# Shaping a minibinder's interface with the cupin protein WbuC

The starting design is a 63-residue minibinder that meets its target with two helices and the loop between them. The target is a bacterial protein containing the cupin domain of the metalloprotein WbuC. All structures and binding effects described here are computed predictions, not laboratory measurements.

Target sequence: MPNSLPNPTGDVFVLDELILSKGKSTSRKSSRLRMIQPVQRSQKAKVQRLLNFLQPGTYIRPHCHPLKQATESVCLLSGHLEVLIFNSHGSIHTRHHLTPTSPLIDIEPGVWHGMIVQAPDTVIFEVKKGPYNPKTDKKFASWSPEEGSPDVKEFLARLQKG

Starting binder: SEEDEERREILEERIEDAKEDVIDMIEHPDDDDPEEEIYNYGEESLLVAKAYLKQLIARYEAV

Backbone model:
Amino acid sequence: MPNSLPNPTGDVFVLDELILSKGKSTSRKSSRLRMIQPVQRSQKAKVQRLLNFLQPGTYIRPHCHPLKQATESVCLLSGHLEVLIFNSHGSIHTRHHLTPTSPLIDIEPGVWHGMIVQAPDTVIFEVKKGPYNPKTDKKFASWSPEEGSPDVKEFLARLQKG
Amino acid sequence: SEEDEERREILEERIEDAKEDVIDMIEHPDDDDPEEEIYNYGEESLLVAKAYLKQLIARYEAV
């Protein structure tokens, strides 16, 4: 299964029930328990926009965005997401709960962060500096396990507790 | 007209981006790197990208 759905076409994108249903359904079937719906029409877009459909148990490895001016906004559309801000050595500095009444977090370049999904069918909208380049988009935290590692379950359990 | 030239320039840029997306999907097919967010393309993505490129070219020719 691919990591993302096809980029949309046309001049205007509107999030509707069909897109929501497809994103939630595919995220439940994904081995990663998440699925990206790009909103950008091209991966060359200078401003990345995407929806991320998330299920509890998905592992988003702690990372930062190292490029200059690579800021990221995350807006919760439904569900419940915790965003963890880490010190450089891996201890949790702060924990932010995104909920329908407090839905937005904005993160400057170089800030170590991770996510814990707390509700089924959680949907977020992300805006990031582009163009997308997998080699420069993220720097992964060396103190965190790689996605797919047998250590992930224990690591996530520790993040849940604090 | 100046407006037509602006429309052509906008569409030319979109066409170039769409061509690059199609080329990337052909030359760098899906891999199973779990840490890639949206670069890992499926077969459906290639079909949609080709259709979009064709649509953009038709719009450009109609200006």

On binder helix 1, R14 and D24 form salt bridges with target D11 and K44, while D21 hydrogen-bonds to target S42 and Q43. The loop sets I38 against target Q43, L50 and Y132. Helix 2 lies along target P6, T9 and R41, and its R59 also pairs with target D11.

Each mutant is compared with the parent sequence, the best design so far. Residues belong to the binder unless assigned to the target.

## The loop and its flanking helices

The first mutant, E35G with V48I, is expected to enhance affinity and becomes the parent sequence. G35 gives up a salt bridge to target R61 and contact with target F140, only grazing target Y132 and P134. I48 still rests on target P6. Glycine may let the loop settle differently, but neither mutation is tested alone.

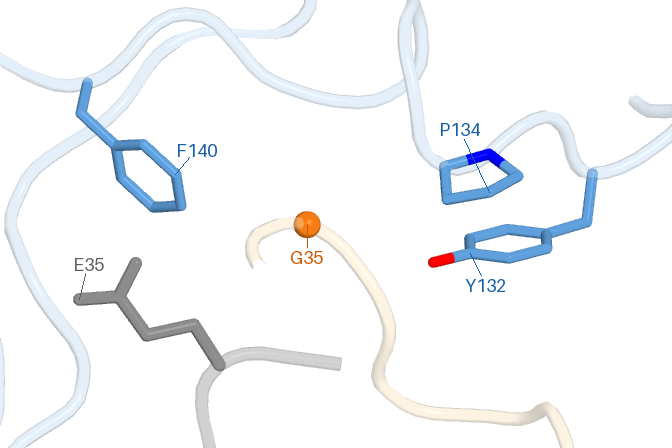
E35G near target Y132, P134 and F140, with the old binder overlaid on the new pose (old side chain gray, new orange, target residues blue). Each close-up shows one of several predicted models, with close polar atoms joined by dashes; a bond that most other predictions lack is treated as absent in the text.

E20K with E37M is expected to reduce affinity. In the current parent, E37 forms a salt bridge with target K138 and a backbone hydrogen bond with target Y132; methionine keeps neither. K20 meanwhile puts a positive charge against target K44, so either mutation could be responsible.

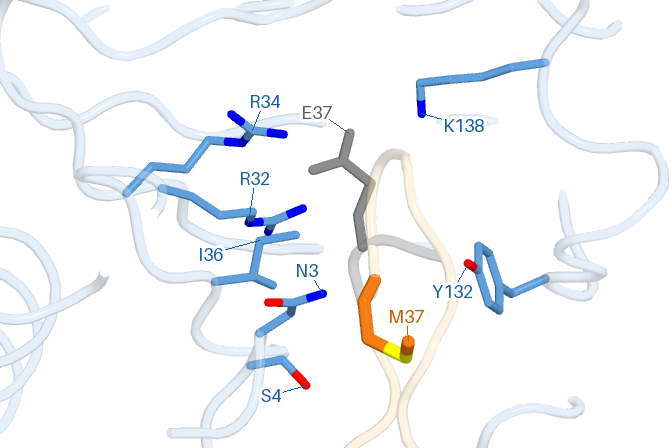
E37M among target I36, Y132 and K138.

E13D with E36D is predicted to be tolerated, without a gain, so the parent stays. Position 13 has no stable target contact in either form. D36 still hydrogen-bonds to target Y132 and adds contacts with target N3 and P134, perhaps offsetting a lost bond between I38 and target S4.

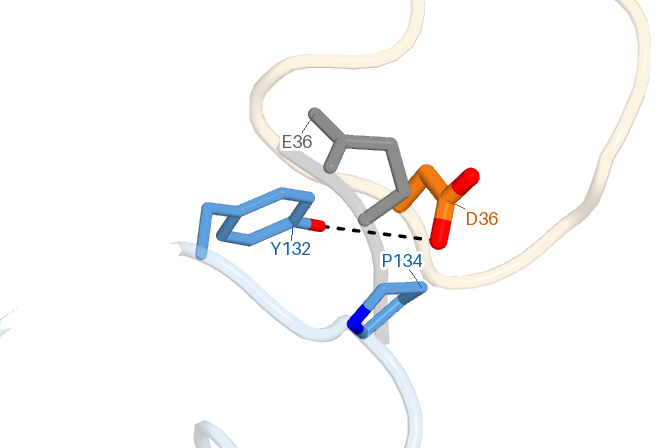
E36D beside target Y132 and P134.

With D24G and I48M, computed binding goes down. Glycine removes the salt bridge to target K44, although E20 picks one up, and methionine leaves target P6 for glancing contact with target N7 and T9. Each helix thus gives up a contact.

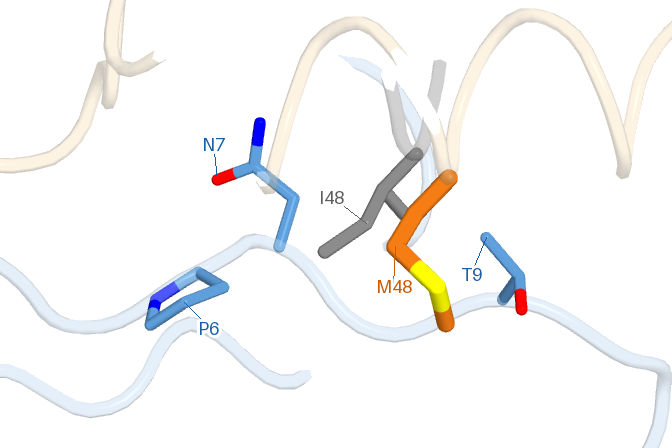
I48M near target P6, N7 and T9.

The N40L mutant is less likely to bind, by the model. N40 touches target P2 and L5 and hydrogen-bonds to the backbone of target S4; with leucine, the binder cannot be placed reliably. Leucine is similar in size but lacks the amide, suggesting that the polar bond matters.

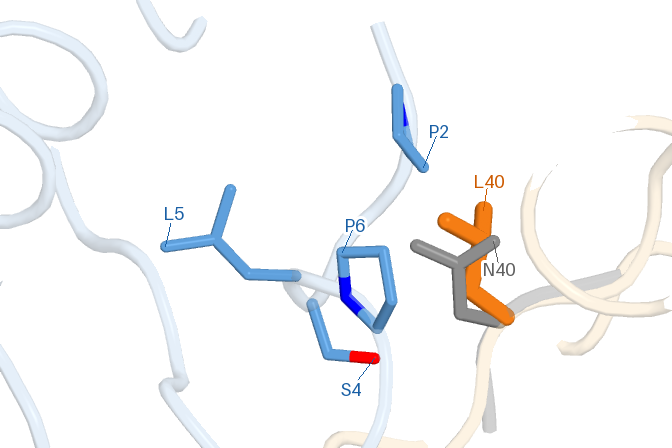
N40L with target P2, S4, L5 and P6.

E13P with E44D is predicted to be damaging. The shorter D44 loses glutamate's contact with target P6. Position 13 remains off the interface, but proline lacks the backbone hydrogen-bond donor a helix uses and may distort helix 1.

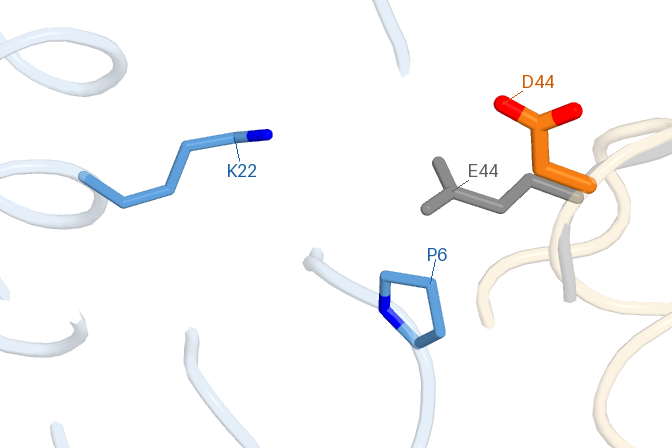
E44D with target P6 and K22.

Y52S is expected to hurt binding. Tyrosine lies against both target T9 and R41, whereas serine reaches only the threonine. The large ring probably supplies a packing surface that a small polar group cannot replace.

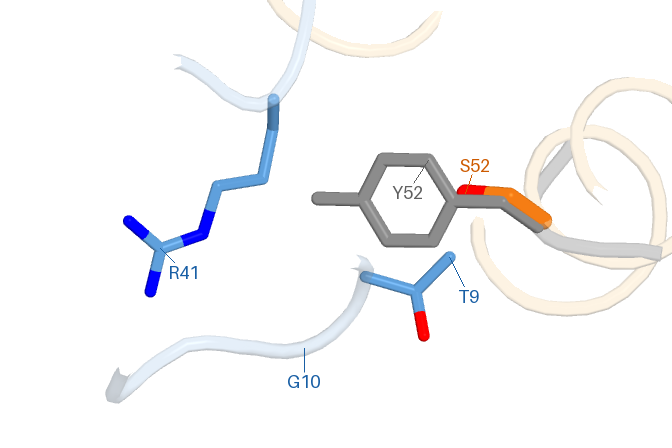
Y52S beside target T9, G10 and R41.

I38T with Y39R leaves computed binding about level and is not kept. T38 hydrogen-bonds to target Q43 but sheds isoleucine's packing against target I36, L50 and Y132. R39 contacts target P134 in place of tyrosine's partners. The loop seems able to trade one set of contacts for another.

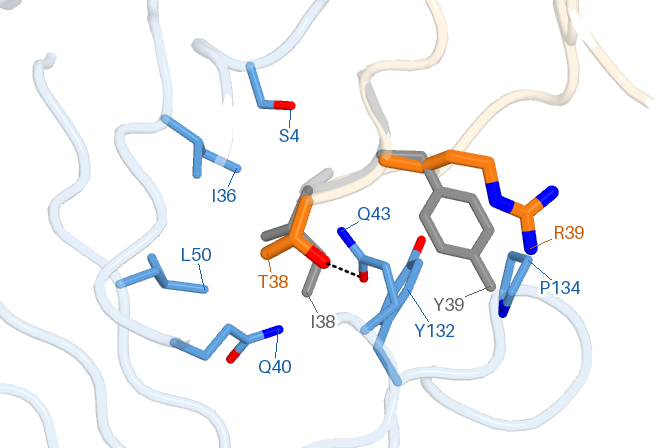
I38T and Y39R among target I36, Q43, Y132 and P134.

## Helix 1 and target K44

D17F with D24E is predicted to be tolerated, and the parent is unchanged. Phenylalanine leans on target K44 as aspartate does, and E24 preserves the salt bridge to that lysine. Charge appears to matter more than length at position 24.

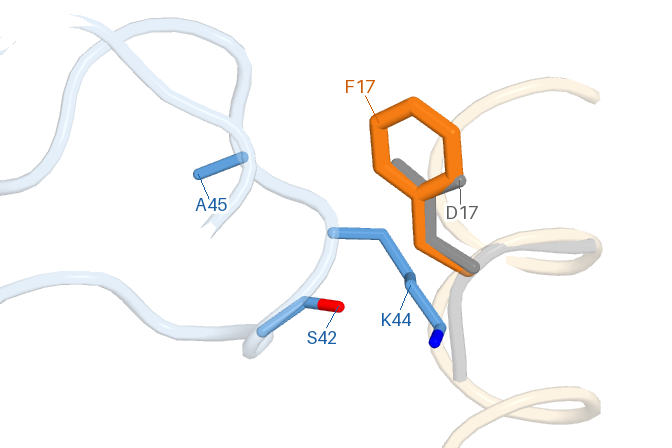
D17F near target S42, K44 and A45.

E20G is predicted to be advantageous and is carried forward. Glutamate lies against target K44, while glycine hardly reaches it. The contacts do not explain this gain, particularly as glycine usually destabilizes helices.

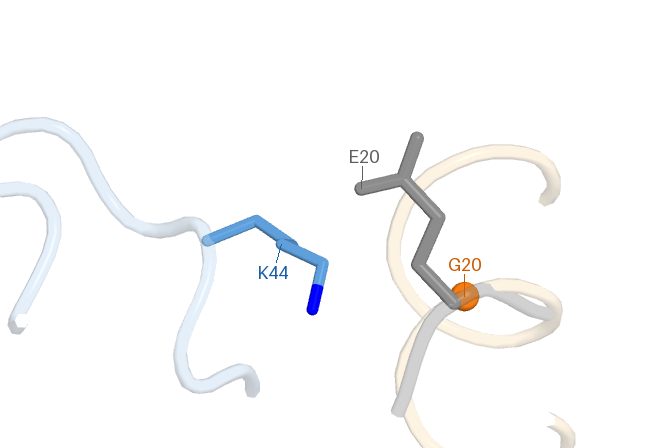
E20G beside target K44.

## The loop between the target's N-terminus and its Y132 region

With D32P, computed binding goes up, and the mutation joins the parent sequence. Aspartate has no lasting target contact, and proline only brushes target M1 and N3. Nearby, however, D33 gains a salt bridge to target K135, and the backbones of E36 and E37 bond to target R32, though some other loop contacts disappear. Proline may act by restricting the loop's shape.

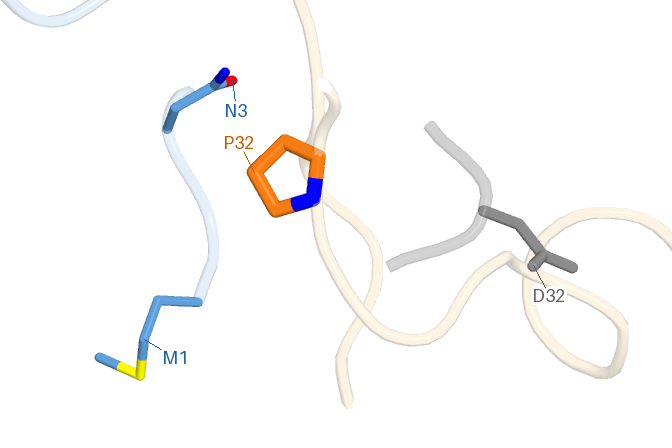
D32P near target M1 and N3, with the old binder overlaid on the new pose.

G42D is expected to leave affinity much the same and is not adopted. Aspartate adds a faint contact with target P2 where glycine has none, while neighboring loop residues exchange contacts with no apparent net benefit.

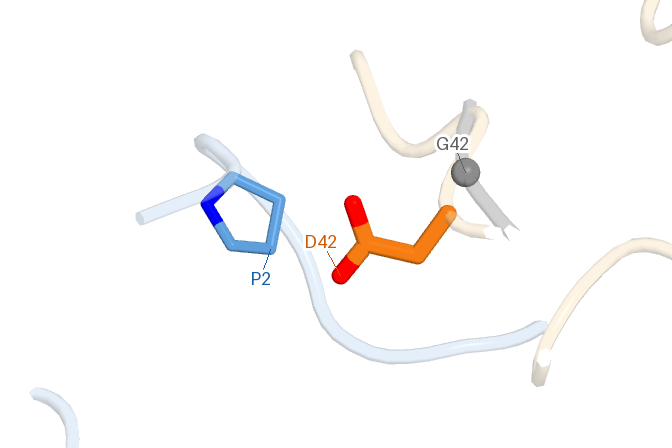
G42D beside target P2.

Together, D17E, V22I and Y39N are expected to reduce affinity. Position 17 stays on target K44, and position 22 stays off the interface. The clearest change is at 39: tyrosine touches target M1 and makes backbone hydrogen bonds with target N3 and S4, which asparagine only skims. The ring may help position that backbone, though its effect is not isolated.

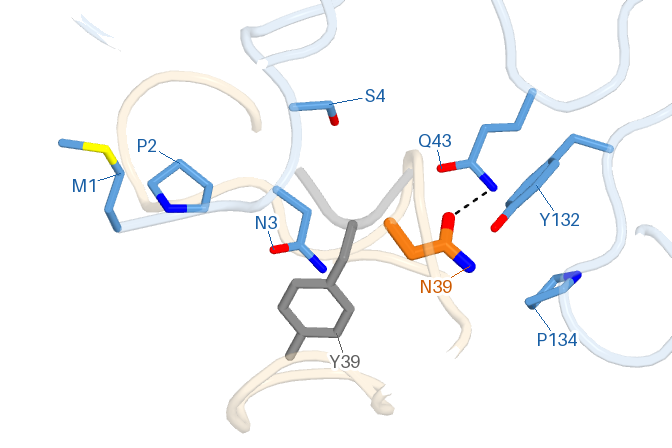
Y39N with target M1, N3 and S4.

Y41V is predicted to be damaging. Tyrosine has only marginal contact with target P2, and valine has no steady partner. Elsewhere, D33 and E37 lose their salt bridges to target K135 and K138, so the cost may come indirectly through loop shape.

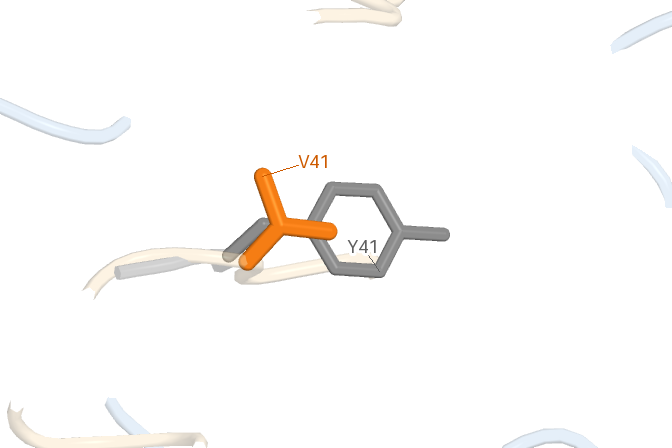
Y41V, with no target residue close enough to draw.

The mutant carrying D17M, I38W and Y39N is less likely to bind, by the model. M17 retains contact with target K44. W38 keeps target Y132 but leaves target I36 for target P38, Q40 and Q43, and N39 again lacks tyrosine's backbone bonds. Tryptophan's wider reach does not make up for what the combination loses.

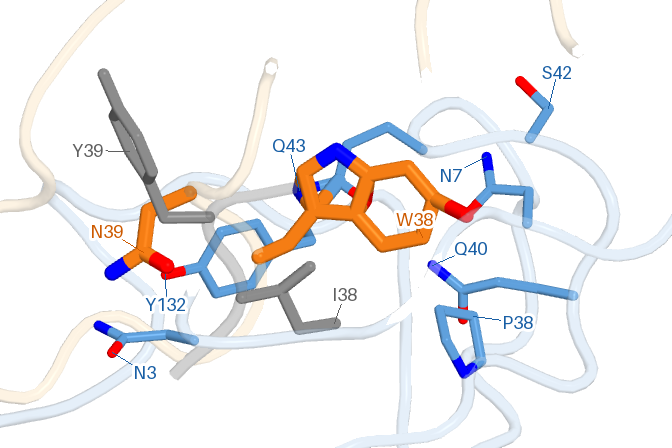
I38W and Y39N among target N3, P38, Q43 and Y132.

With P34L, computed binding goes down sharply. Proline only grazes target F140, and leucine only grazes target P134. Yet the binder shifts, losing backbone bonds from E36 to target N3 and from E37 and I38 to target Y132. Proline's rigid ring probably organizes the residues that follow it.

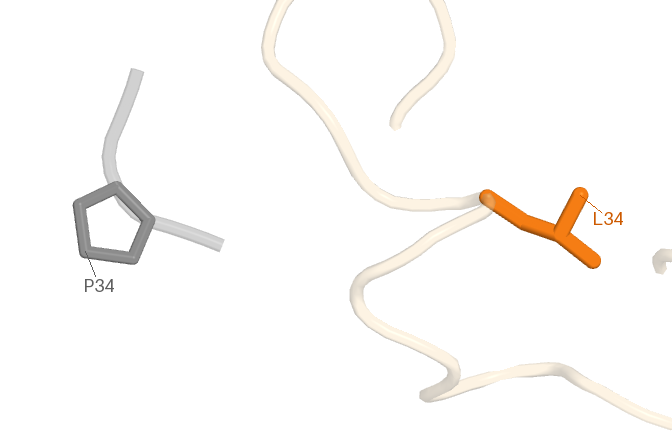
P34L, with the old binder overlaid on the new pose and no target residue close enough to draw.

D24L with E36Q is predicted to be severely damaging. In the parent, D24 pairs with target K44, while E36 touches target P134 and bonds through its backbone to target N3 and R32. The mutant has no trustworthy placement. Removing two acids near basic target residues may be the cause, but their contributions cannot be separated.

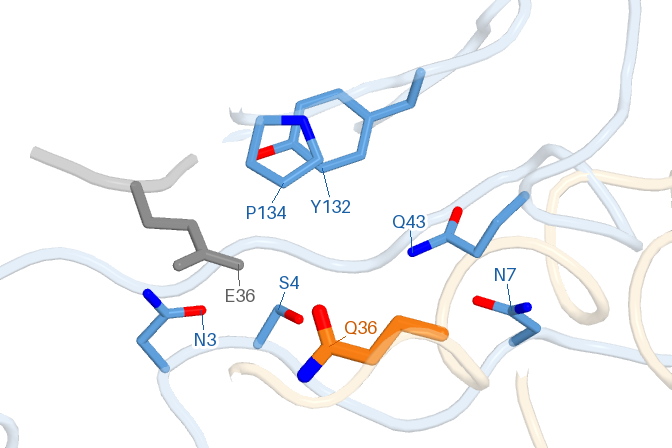
E36Q near target N3, Y132 and P134, with the mutant overlaid on the earlier design's pose.

Combining I38Y, N40Y and Y52T is expected to hurt binding. Y38 keeps its packing against target I36 and Y132 and hydrogen-bonds to target Q48. However, Y40 loses asparagine's hydrogen bonds to target L5 and N7, and T52 loses target R41. Both losses echo the single mutations at those positions.

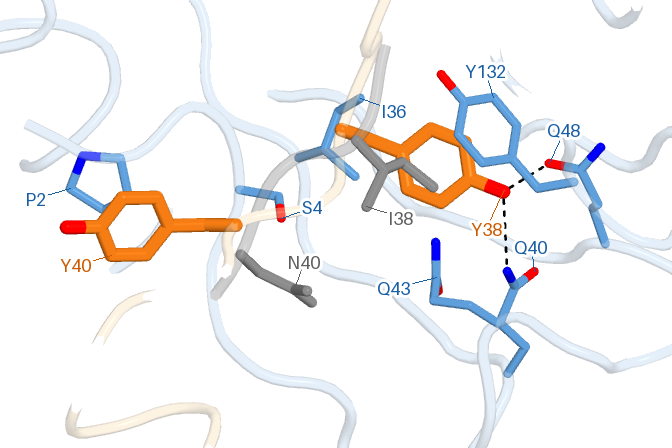
I38Y and N40Y among target P2, I36, Q48 and Y132.

The combination of E37Y, I38E and S45H is expected to enhance affinity and is kept. The binder shifts, and E38 takes over much of the role of E37, forming salt bridges with target R32 and K138 while lying against target I36 and Y132. Y37 rests on target P134, and Y39 gains packing against target S4, I36 and P38. Where serine scarcely reaches target P6, H45 contacts target P2 and P6 and bonds to the backbone of target S4. No single mutation can take the credit.

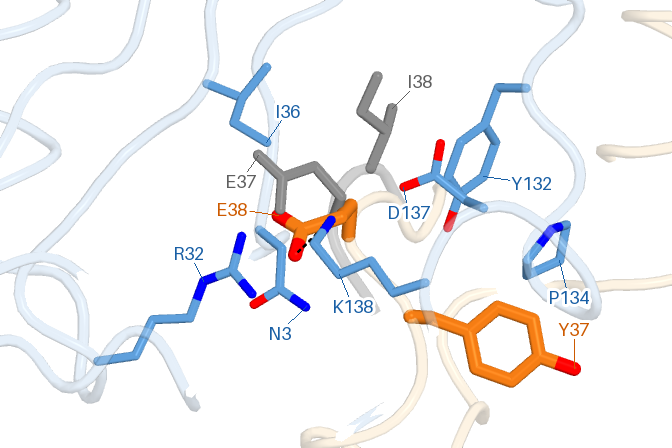
I38E and E37Y among target R32, Y132, P134 and K138.

## The whole interface

The best design carries E20G, D32P, E35G, E37Y, I38E, S45H and V48I. Its predicted binding is far better than that of the starting design, and its interface is modelled with confidence.

Final binder: SEEDEERREILEERIEDAKGDVIDMIEHPDDPDPGEYEYNYGEEHLLIAKAYLKQLIARYEAV

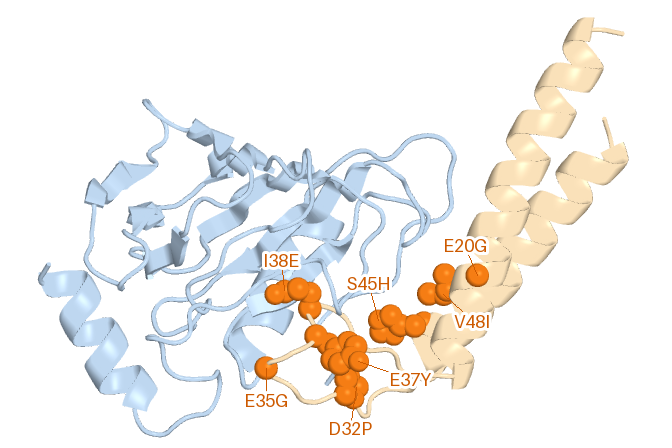
The final complex, with the target pale blue, the binder pale orange and side chains that differ from the start as orange spheres.

On the helices, the predictions favor complementary charges: an acid at 24 for target K44, alongside the unvaried R14 and R59 at target D11. D21, also unvaried, supplies hydrogen bonds to target S42 and Q43. E44, H45 and I48 cover target P6, and a large aromatic side chain at 52 spans target T9 and R41.

In the loop, they favor an acid that reaches target R32 and K138, here E38 flanked by tyrosines, and an asparagine at 40 to bond with the target's N-terminal backbone. P32, P34 and Y41 are preferred despite little direct contact, probably because they shape the loop.

The predictions argue against leucine at 34 or 40, valine at 41 and a small side chain at 52. On the weaker evidence of combined mutations, they also disfavor removing the charge at 24, placing asparagine at 39 and putting proline within helix 1.